# Interface edits in a minibinder against a Clostridioides SF0329 family protein

Target, the SF0329 family protein (possibly one domain of it): MVNKNGFFNEFDFYEAVNICLNISIEDAIKSYNILVKSLVMLDKRLGKRRLKNIYEDIEKENNLVKKFYNIRVESENMILKKNA

Starting binder, 76 residues: MSEAKRAIRAFFYLLEQLDKETARKIVKVLLSAFFPNYSEEDFDKLSDEELFELLIRVFGKDADKPFVKRFIKKFR

Here is the predicted structure of the unmutated complex.
Amino acid sequence: MVNKNGFFNEFDFYEAVNICLNISIEDAIKSYNILVKSLVMLDKRLGKRRLKNIYEDIEKENNLVKKFYNIRVESENMILKKNA
Amino acid sequence: MSEAKRAIRAFFYLLEQLDKETARKIVKVLLSAFFPNYSEEDFDKLSDEELFELLIRVFGKDADKPFVKRFIKKFR
Repeated sequence: MVNKNGFFNEFDFYEAVNICLNISIEDAIKSYNILVKSLVMLDKRLGKRRLKNIYEDIEKENNLVKKFYNIRVESENMILKKNA
Repeated sequence: MSEAKRAIRAFFYLLEQLDKETARKIVKVLLSAFFPNYSEEDFDKLSDEELFELLIRVFGKDADKPFVKRFIKKFR
């Protein structure tokens, strides 16, 4: 559990999913919980415009968040340029 | 009744919104983050059914098997 993500177990995962169900998309994007931030990238209510807007902020995030974000962006066929 | 069962159902609901290849990638990344000695490539050898069954073994041991099988079928 030490390798790519720091520290989490299955209870951290369950907690993060439940947090995502009970807070807004905007609060999830800003969460200090790495799993919550990762999970919100999968939510379809977080649309292409918002995904583009957070691009530069994501570059600074934990690797797990970045991977979930990049996979989501790829699935949407987005072209991410400098632009914000 | 448990938060685990509710959590894994909610997570699968999120995955259901994604196409099959995207869902596969997400699950591999999640499992590689949970298993420190493994990489995403280590999971490339698994079939879709094997991958999602492993996900359930790790995160949803209390999840209903018919429920899990239904979602796995959707990703075939």

The site was largely helical and hydrophobic. Binder helix 1 lay against target Phe13, Tyr14, Val17, Leu21 and Leu39, and helix 2 against target Phe8, Leu42, Phe68 and Ile71. Binder Phe59, on helix 4, met target Phe8, Glu10, Phe13 and Tyr14. At the rim, binder Lys25 and Glu40 formed salt bridges with target Glu74 and Lys67, respectively.

All structures and binding outcomes here were computed, not measured. Each step applied several edits together to the best design so far.

## Helices 1 and 2 and their connecting loop

Step 1. With Thr22Tyr/Leu30Trp/Phe34Tyr, the binder was predicted to roughly match the starting design, which was retained. On helix 2, Tyr22 extended its packing from target Ser75 to Ile71 and Glu74, Trp30 added target Phe8, and Tyr34 stayed against target Phe8 and Asn9. Binder Phe59 lost target Phe8 and Glu10, so the larger rings may simply have redistributed the packing.

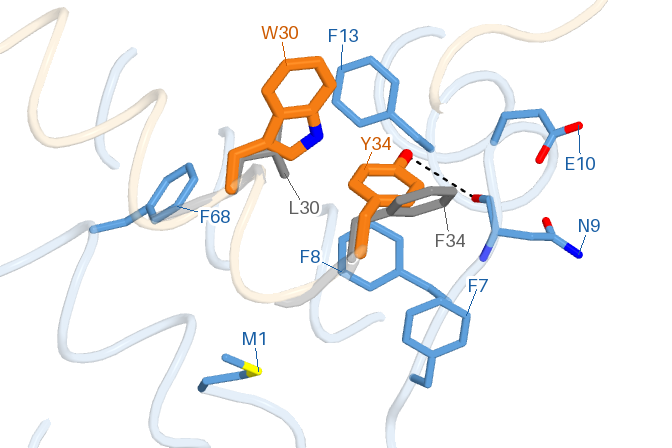
Phe34Tyr and Leu30Trp near target Phe8, Asn9, Phe13 and Phe68, with old side chains gray, new ones orange and target residues blue. Each close-up shows one of several predicted models, with close polar atoms joined by dashes; only those that persist from model to model count as bonds in the text.

Step 2. Predicted binding after Ala4Trp/Ala7Tyr/Glu40Met was far weaker, and the edits were dropped. Both helix 1 alanines had sat against target Tyr14. Trp4 also reached target Phe11, while Tyr7 exchanged target Val17 for Asn18. On helix 3, Met40 gave up the salt bridge to target Lys67. The bulky rings may have prevented helix 1 from seating closely.

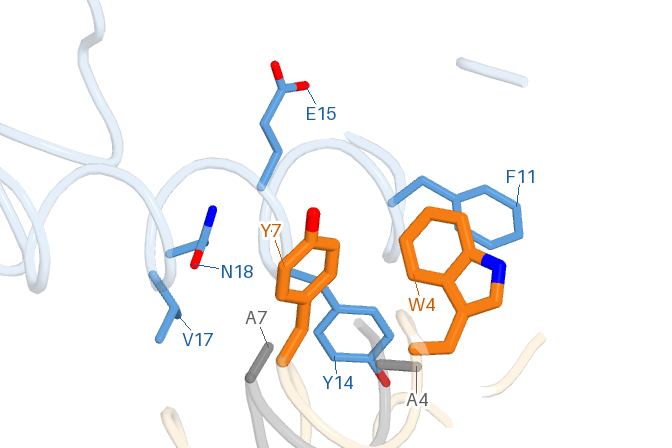
Ala7Tyr and Ala4Trp near target Phe11, Tyr14, Val17 and Asn18.

Step 3. Gln17Gly/Asp19Lys/Thr22Ser yielded a binder predicted to grip the target more firmly, and it became the best design so far. At the end of helix 1, Gly17 replaced packing on target Lys44 with a backbone hydrogen bond. In the loop, Asp19 had only grazed target Ser75, whereas Lys19 packed against it, bonded to it through the backbone and hydrogen-bonded to target Asn77. Ser22 kept target Ser75, and binder Leu14 gained target Leu42 and Asp43. The turn probably fitted more closely, though no single edit could be credited.

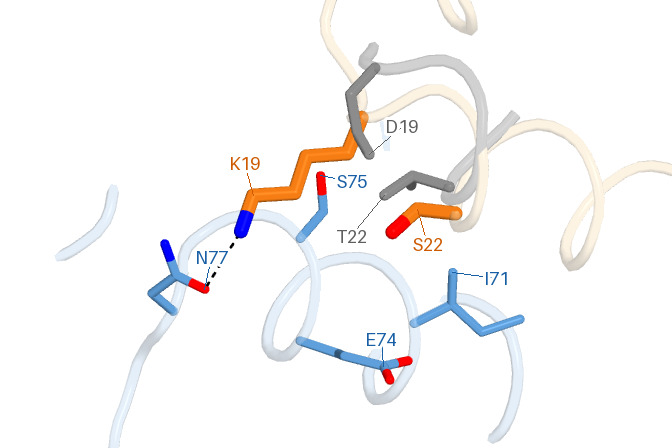
Asp19Lys and Thr22Ser near target Ile71, Glu74, Ser75 and Asn77.

Step 4. The computed verdict on Lys19Glu/Ile26Val/Ala33Tyr was essentially unchanged binding, so the step 3 design stayed. Glu19 lost target Asn77 but kept the backbone bond to Ser75, which needs no particular charge. On helix 2, Val26 preserved the packing on target Leu42, Phe68 and Ile71, and Tyr33 reached target Leu64 as well as Phe8.

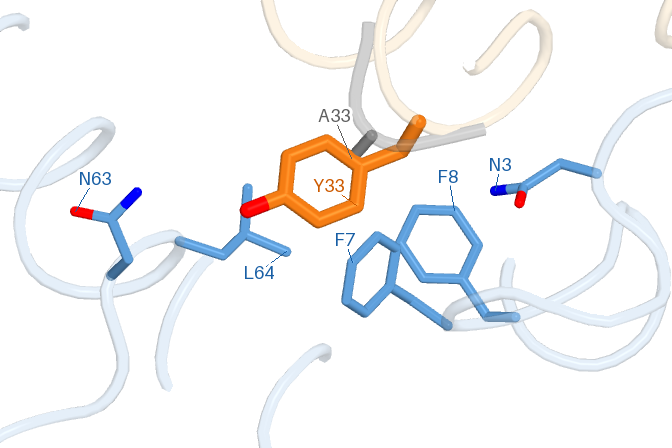
Ala33Tyr near target Phe7, Phe8 and Leu64.

Step 5. Ala7Trp/Phe11Val/Leu14Glu was judged strongly unfavorable for predicted binding and was discarded. The complex could not be modelled reliably, leaving the new contacts unknown. Plausibly, Trp7 crowded target Tyr14 and Val17, Val11 underfilled the space by target Phe13 and Leu39, and Glu14 was repelled by target Asp43.

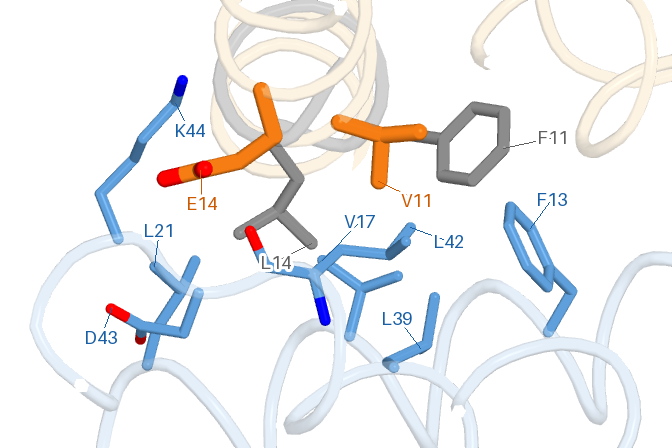
Leu14Glu and Phe11Val near target Phe13, Leu39, Leu42 and Asp43.

## The contacts around target Phe8 and Phe13

Step 6. According to the model, Ala7Val/Glu40Asp/Phe59Met probably left affinity about the same, and it was not adopted. Val7 kept target Tyr14 and Val17 and added Asn18. The shorter Asp40 lost the salt bridge to target Lys67, and Met59 retained only target Phe13. Thus neither that bridge nor a ring at position 59 appeared essential.

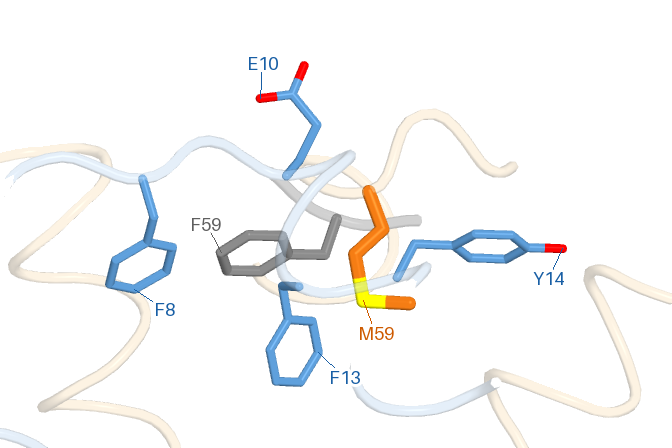
Phe59Met near target Phe8, Glu10, Phe13 and Tyr14.

Step 7. With Lys19His/Leu30Trp/Phe34Ser, the best design so far was predicted to remain the better binder. His19 hydrogen-bonded to target Ser75 but lost Asn77. Trp30 extended its reach to target Leu35 and Leu39, while Ser34 gave up the packing on target Met1, Phe8 and Asn9. Since Trp30 had been tolerated in step 1, the small, polar Ser34 was a likelier cause, with His19 also possible.

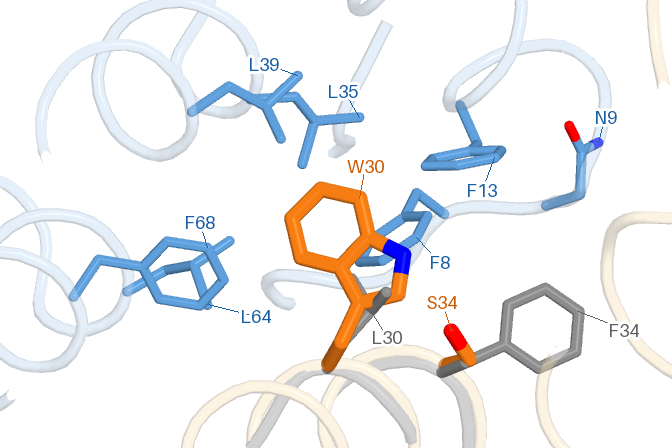
Leu30Trp and Phe34Ser near target Phe8, Asn9, Phe13, Leu35 and Leu39.

Step 8. Modelled binding after Lys19Asp/Phe34Met/Lys73Glu was weaker, and the edits were set aside. Asp19 hydrogen-bonded to target Ser75 but lost the backbone bond, the packing and the link to target Asn77. Binder Ser22 also left Ser75, suggesting a looser turn. Met34 packed against target Phe8, Asn9 and Glu10. Position 73, on helix 5, had no stable target contact before or after.

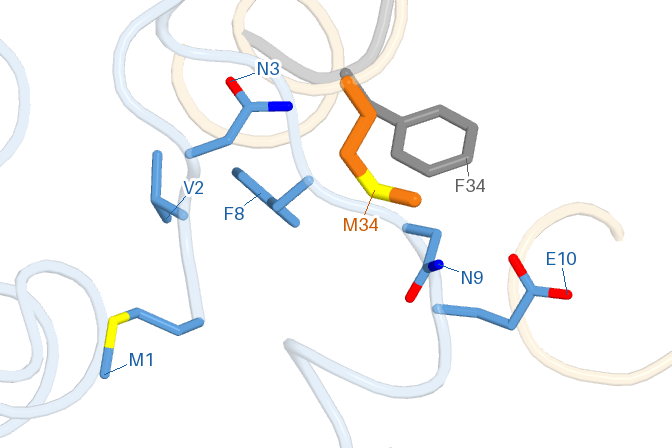
Phe34Met near target Met1, Phe8, Asn9 and Glu10.

Step 9. Lys19Ser/Phe34Met/Phe59Leu gave a binder expected to hold the target about as firmly, and the step 3 design was kept. Ser19 retained only the backbone bond to target Ser75, and Met34 covered target Phe8 and Asn9. Leu59 lost target Phe8 and Glu10 but kept Phe13 and the backbone bond to Tyr14. This pointed away from Met34 as the cause of the decline in step 8.

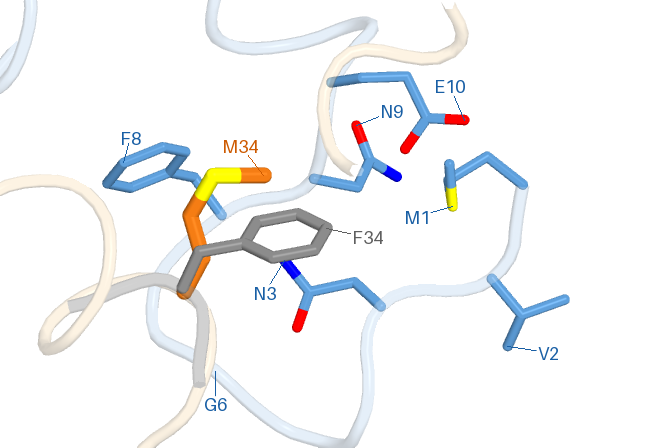
Phe34Met near target Gly6, Phe8, Asn9 and Glu10.

## The patch at target Leu42, Phe68 and Ile71

Step 10. The prediction for Ile8Val/Leu18Ala/Ile26Leu was greatly reduced binding, and it was rejected. Ile8 had only brushed target Phe13, and Leu18 target Leu42, Arg72 and Ser75; their smaller replacements had no lasting contact. Leu26 kept the partners of Ile26. However, binder Lys19 lost its hydrogen bonds to target Ser75 and Asn77, so Leu18 may have been bracing the loop.

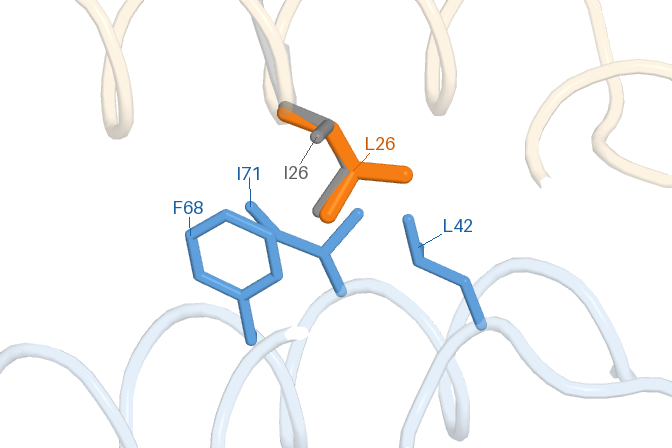
Ile26Leu near target Leu42, Phe68 and Ile71.

Step 11. Ala4Val/Ile26Leu/Val58His was evaluated as unfavorable for predicted binding and was not kept. Val4 still met target Tyr14, Leu26 occupied the same patch, and His58 on helix 4 was as peripheral as Val58 had been. Nearby, binder Leu14 lost target Asp43 and binder Phe59 lost target Phe8. The contacts did not clearly explain the result.

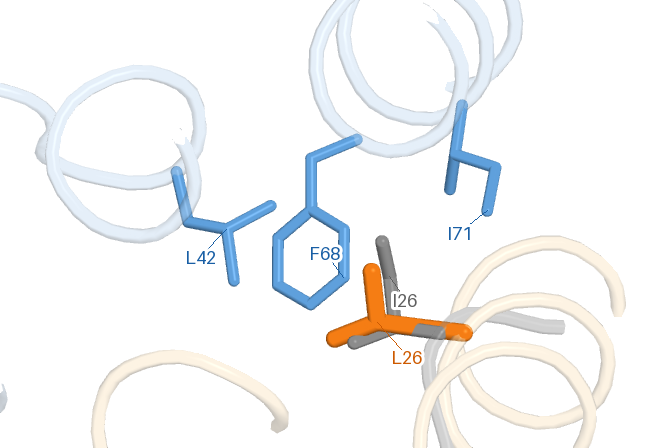
Ile26Leu beside target Leu42, Phe68 and Ile71.

Step 12. In the model, Leu18Glu/Ile26Arg/Phe59His probably lowered affinity sharply, and it was discarded. No dependable bound structure emerged. All the edits put polar groups in place of hydrophobic ones, and burying the charge of Arg26 against target Leu42, Phe68 and Ile71 would be expected to be especially costly.

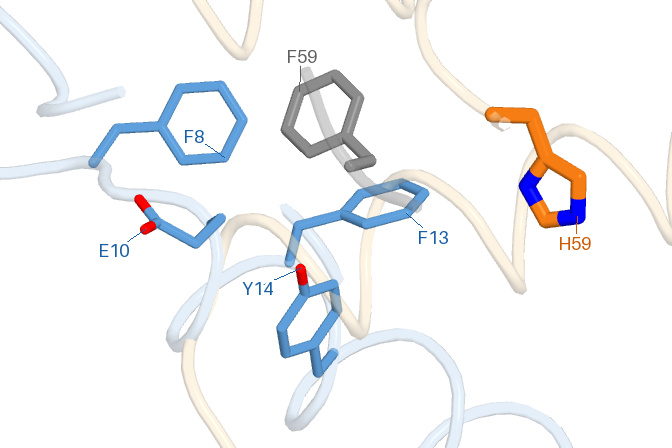
Phe59His near target Phe8, Glu10, Phe13 and Tyr14, with the variant laid onto the earlier design's pose.

## Helix 1 and the flanking contacts

Step 13. Against Ala4Gly/Phe11Tyr/Phe59Tyr, the best design so far kept its predicted advantage and its place. Gly4 scarcely reached target Tyr14, Tyr11 lost target Leu39, and Tyr59 lost target Phe8 and Glu10. Binder Ala7 also left target Val17. Glycine tends to destabilize a helix, and the added hydroxyls may have suited this nonpolar surface poorly.

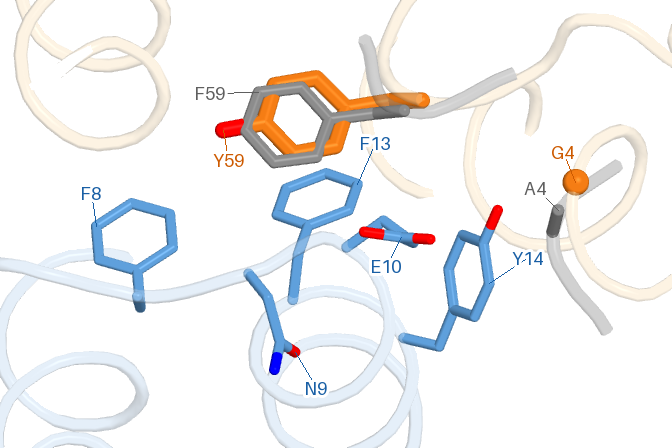
Phe59Tyr and Ala4Gly near target Phe8, Glu10, Phe13 and Tyr14.

Step 14. Computed binding after Phe11Lys/Leu14Ile/Lys25Leu was much weaker, and the edits were dropped. The binder could not be placed with confidence. Lys11 would bring a charge to target Phe13 and Leu39, Ile14 would change the shape facing target Leu42, and Leu25 could not form the salt bridge to target Glu74. Any of these may have contributed.

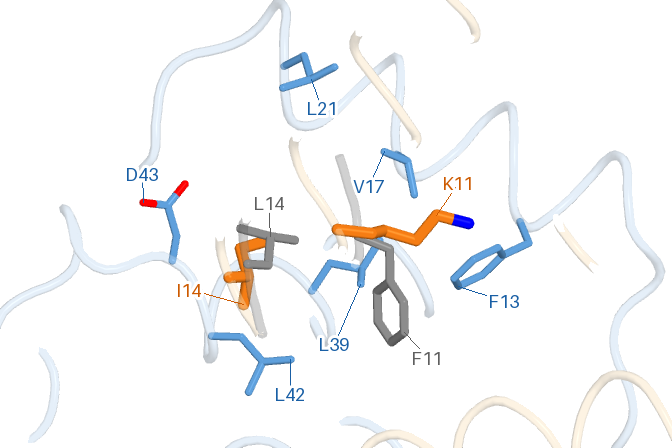
Phe11Lys and Leu14Ile near target Phe13, Leu39, Leu42 and Asp43.

Step 15. Gly17Gln/Ile26Ala/Phe34Met produced a binder predicted to grip less firmly, and it was not carried forward. Gln17 traded the backbone bond to target Lys44 for packing, and Ala26 no longer reached target Leu42. Met34 lay against target Phe8, Asn9 and Glu10. Given its tolerance in step 9, the altered turn or the underfilled patch seemed more likely responsible.

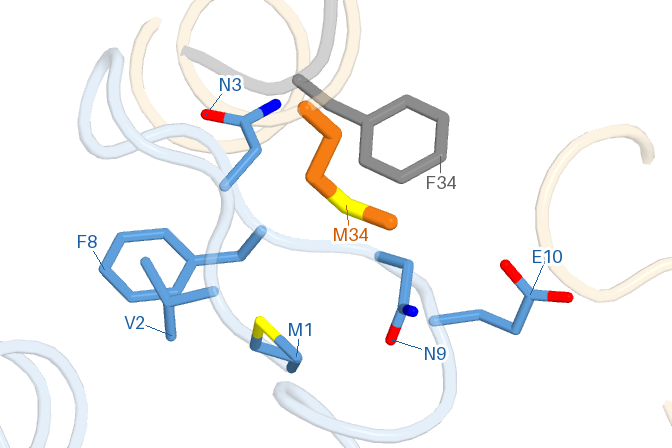
Phe34Met beside target Met1, Phe8, Asn9 and Glu10.

Step 16. The modelled verdict on Leu14Lys/Ile26Leu/Phe59His was reduced binding, so the step 3 design stayed. Lys14 formed a salt bridge with target Asp43 but lost target Leu42. His59 kept only target Glu10, giving up Phe8, Phe13 and Tyr14, which may have outweighed the new bridge. Leu26 kept its partners, although it had appeared only in variants predicted to be weaker.

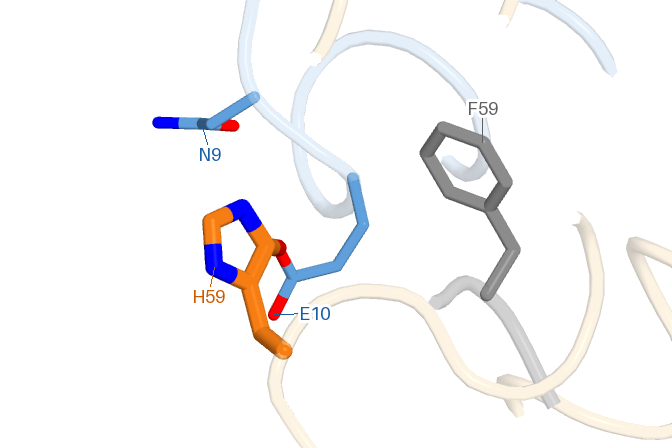
Phe59His near target Asn9 and Glu10, with the old binder laid onto the new pose.

Step 17. Leu14Lys/Phe34Met/Phe35Leu was judged favorable for predicted binding and became the best design so far. With Ile26 and Phe59 intact, Lys14 both packed on target Leu42 and paired with Asp43, as suits a long aliphatic chain with a charged tip. Met34 exchanged target Met1 for Glu10 while keeping Phe8 and Asn9, and binder Ala33 gained a hydrogen bond between its backbone and that of target Phe8. Loop position 35 had no persistent target contact with either side chain, so any effect was probably indirect. Lys14 and Met34 had each appeared in weaker variants, and the gain could be assigned only to the combination.

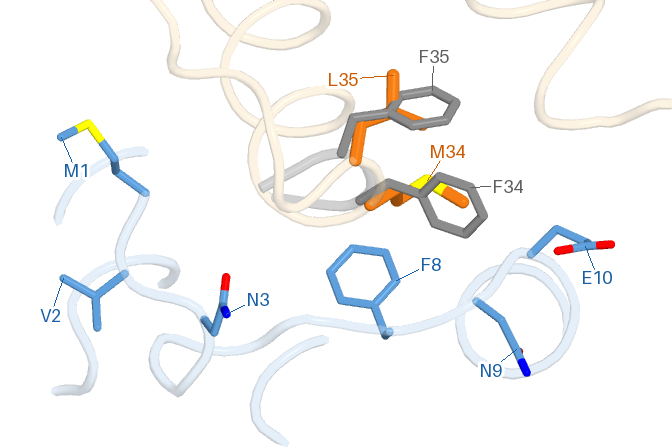
Phe34Met and Phe35Leu near target Met1, Phe8, Asn9 and Glu10.

## The interface as a whole

The step 17 design was the best overall. It carried Leu14Lys/Gln17Gly/Asp19Lys/Thr22Ser/Phe34Met/Phe35Leu, had a confidently modelled interface and was predicted to bind far better than the starting design.

Final binder: MSEAKRAIRAFFYKLEGLKKESARKIVKVLLSAMLPNYSEEDFDKLSDEELFELLIRVFGKDADKPFVKRFIKKFR

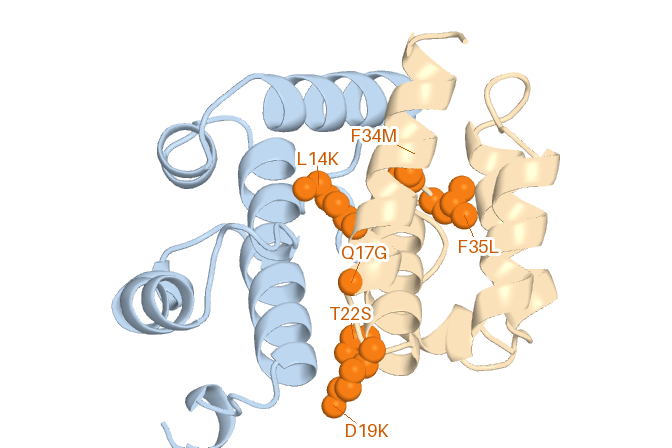
The whole final complex, with the target pale blue, the binder pale orange and side chains that differ from the start as orange spheres.

The predictions favored a hydrophobic center, with binder Phe11 against target Phe13 and Leu39, and a β-branched Ile or Val at binder position 26 against target Leu42, Phe68 and Ile71. Target Phe13 accepted Phe, Leu or Met at binder position 59, and target Phe8 and Asn9 accepted Met or an aromatic residue at position 34. Facing target Tyr14, small residues were preferred: Ala at binder position 4, and Ala or Val at 7.

At the rim, the predictions favored binder Lys14 beside target Asp43, and backbone hydrogen bonds from binder Gly17 to target Lys44 and from position 19 to target Ser75. Lys was retained at 19, although Glu and Ser were tolerated, and Leu18 appeared to support this turn.

Because edits were always grouped, the warnings remained inferences. The predictions argued against large rings at binder positions 4 and 7, charge at 11 or 26, acid at 14, polar side chains at 59, and trimming of positions 11, 18 or 34 or of 26 to alanine. Extra contacts from bulkier side chains did not in themselves improve predicted binding.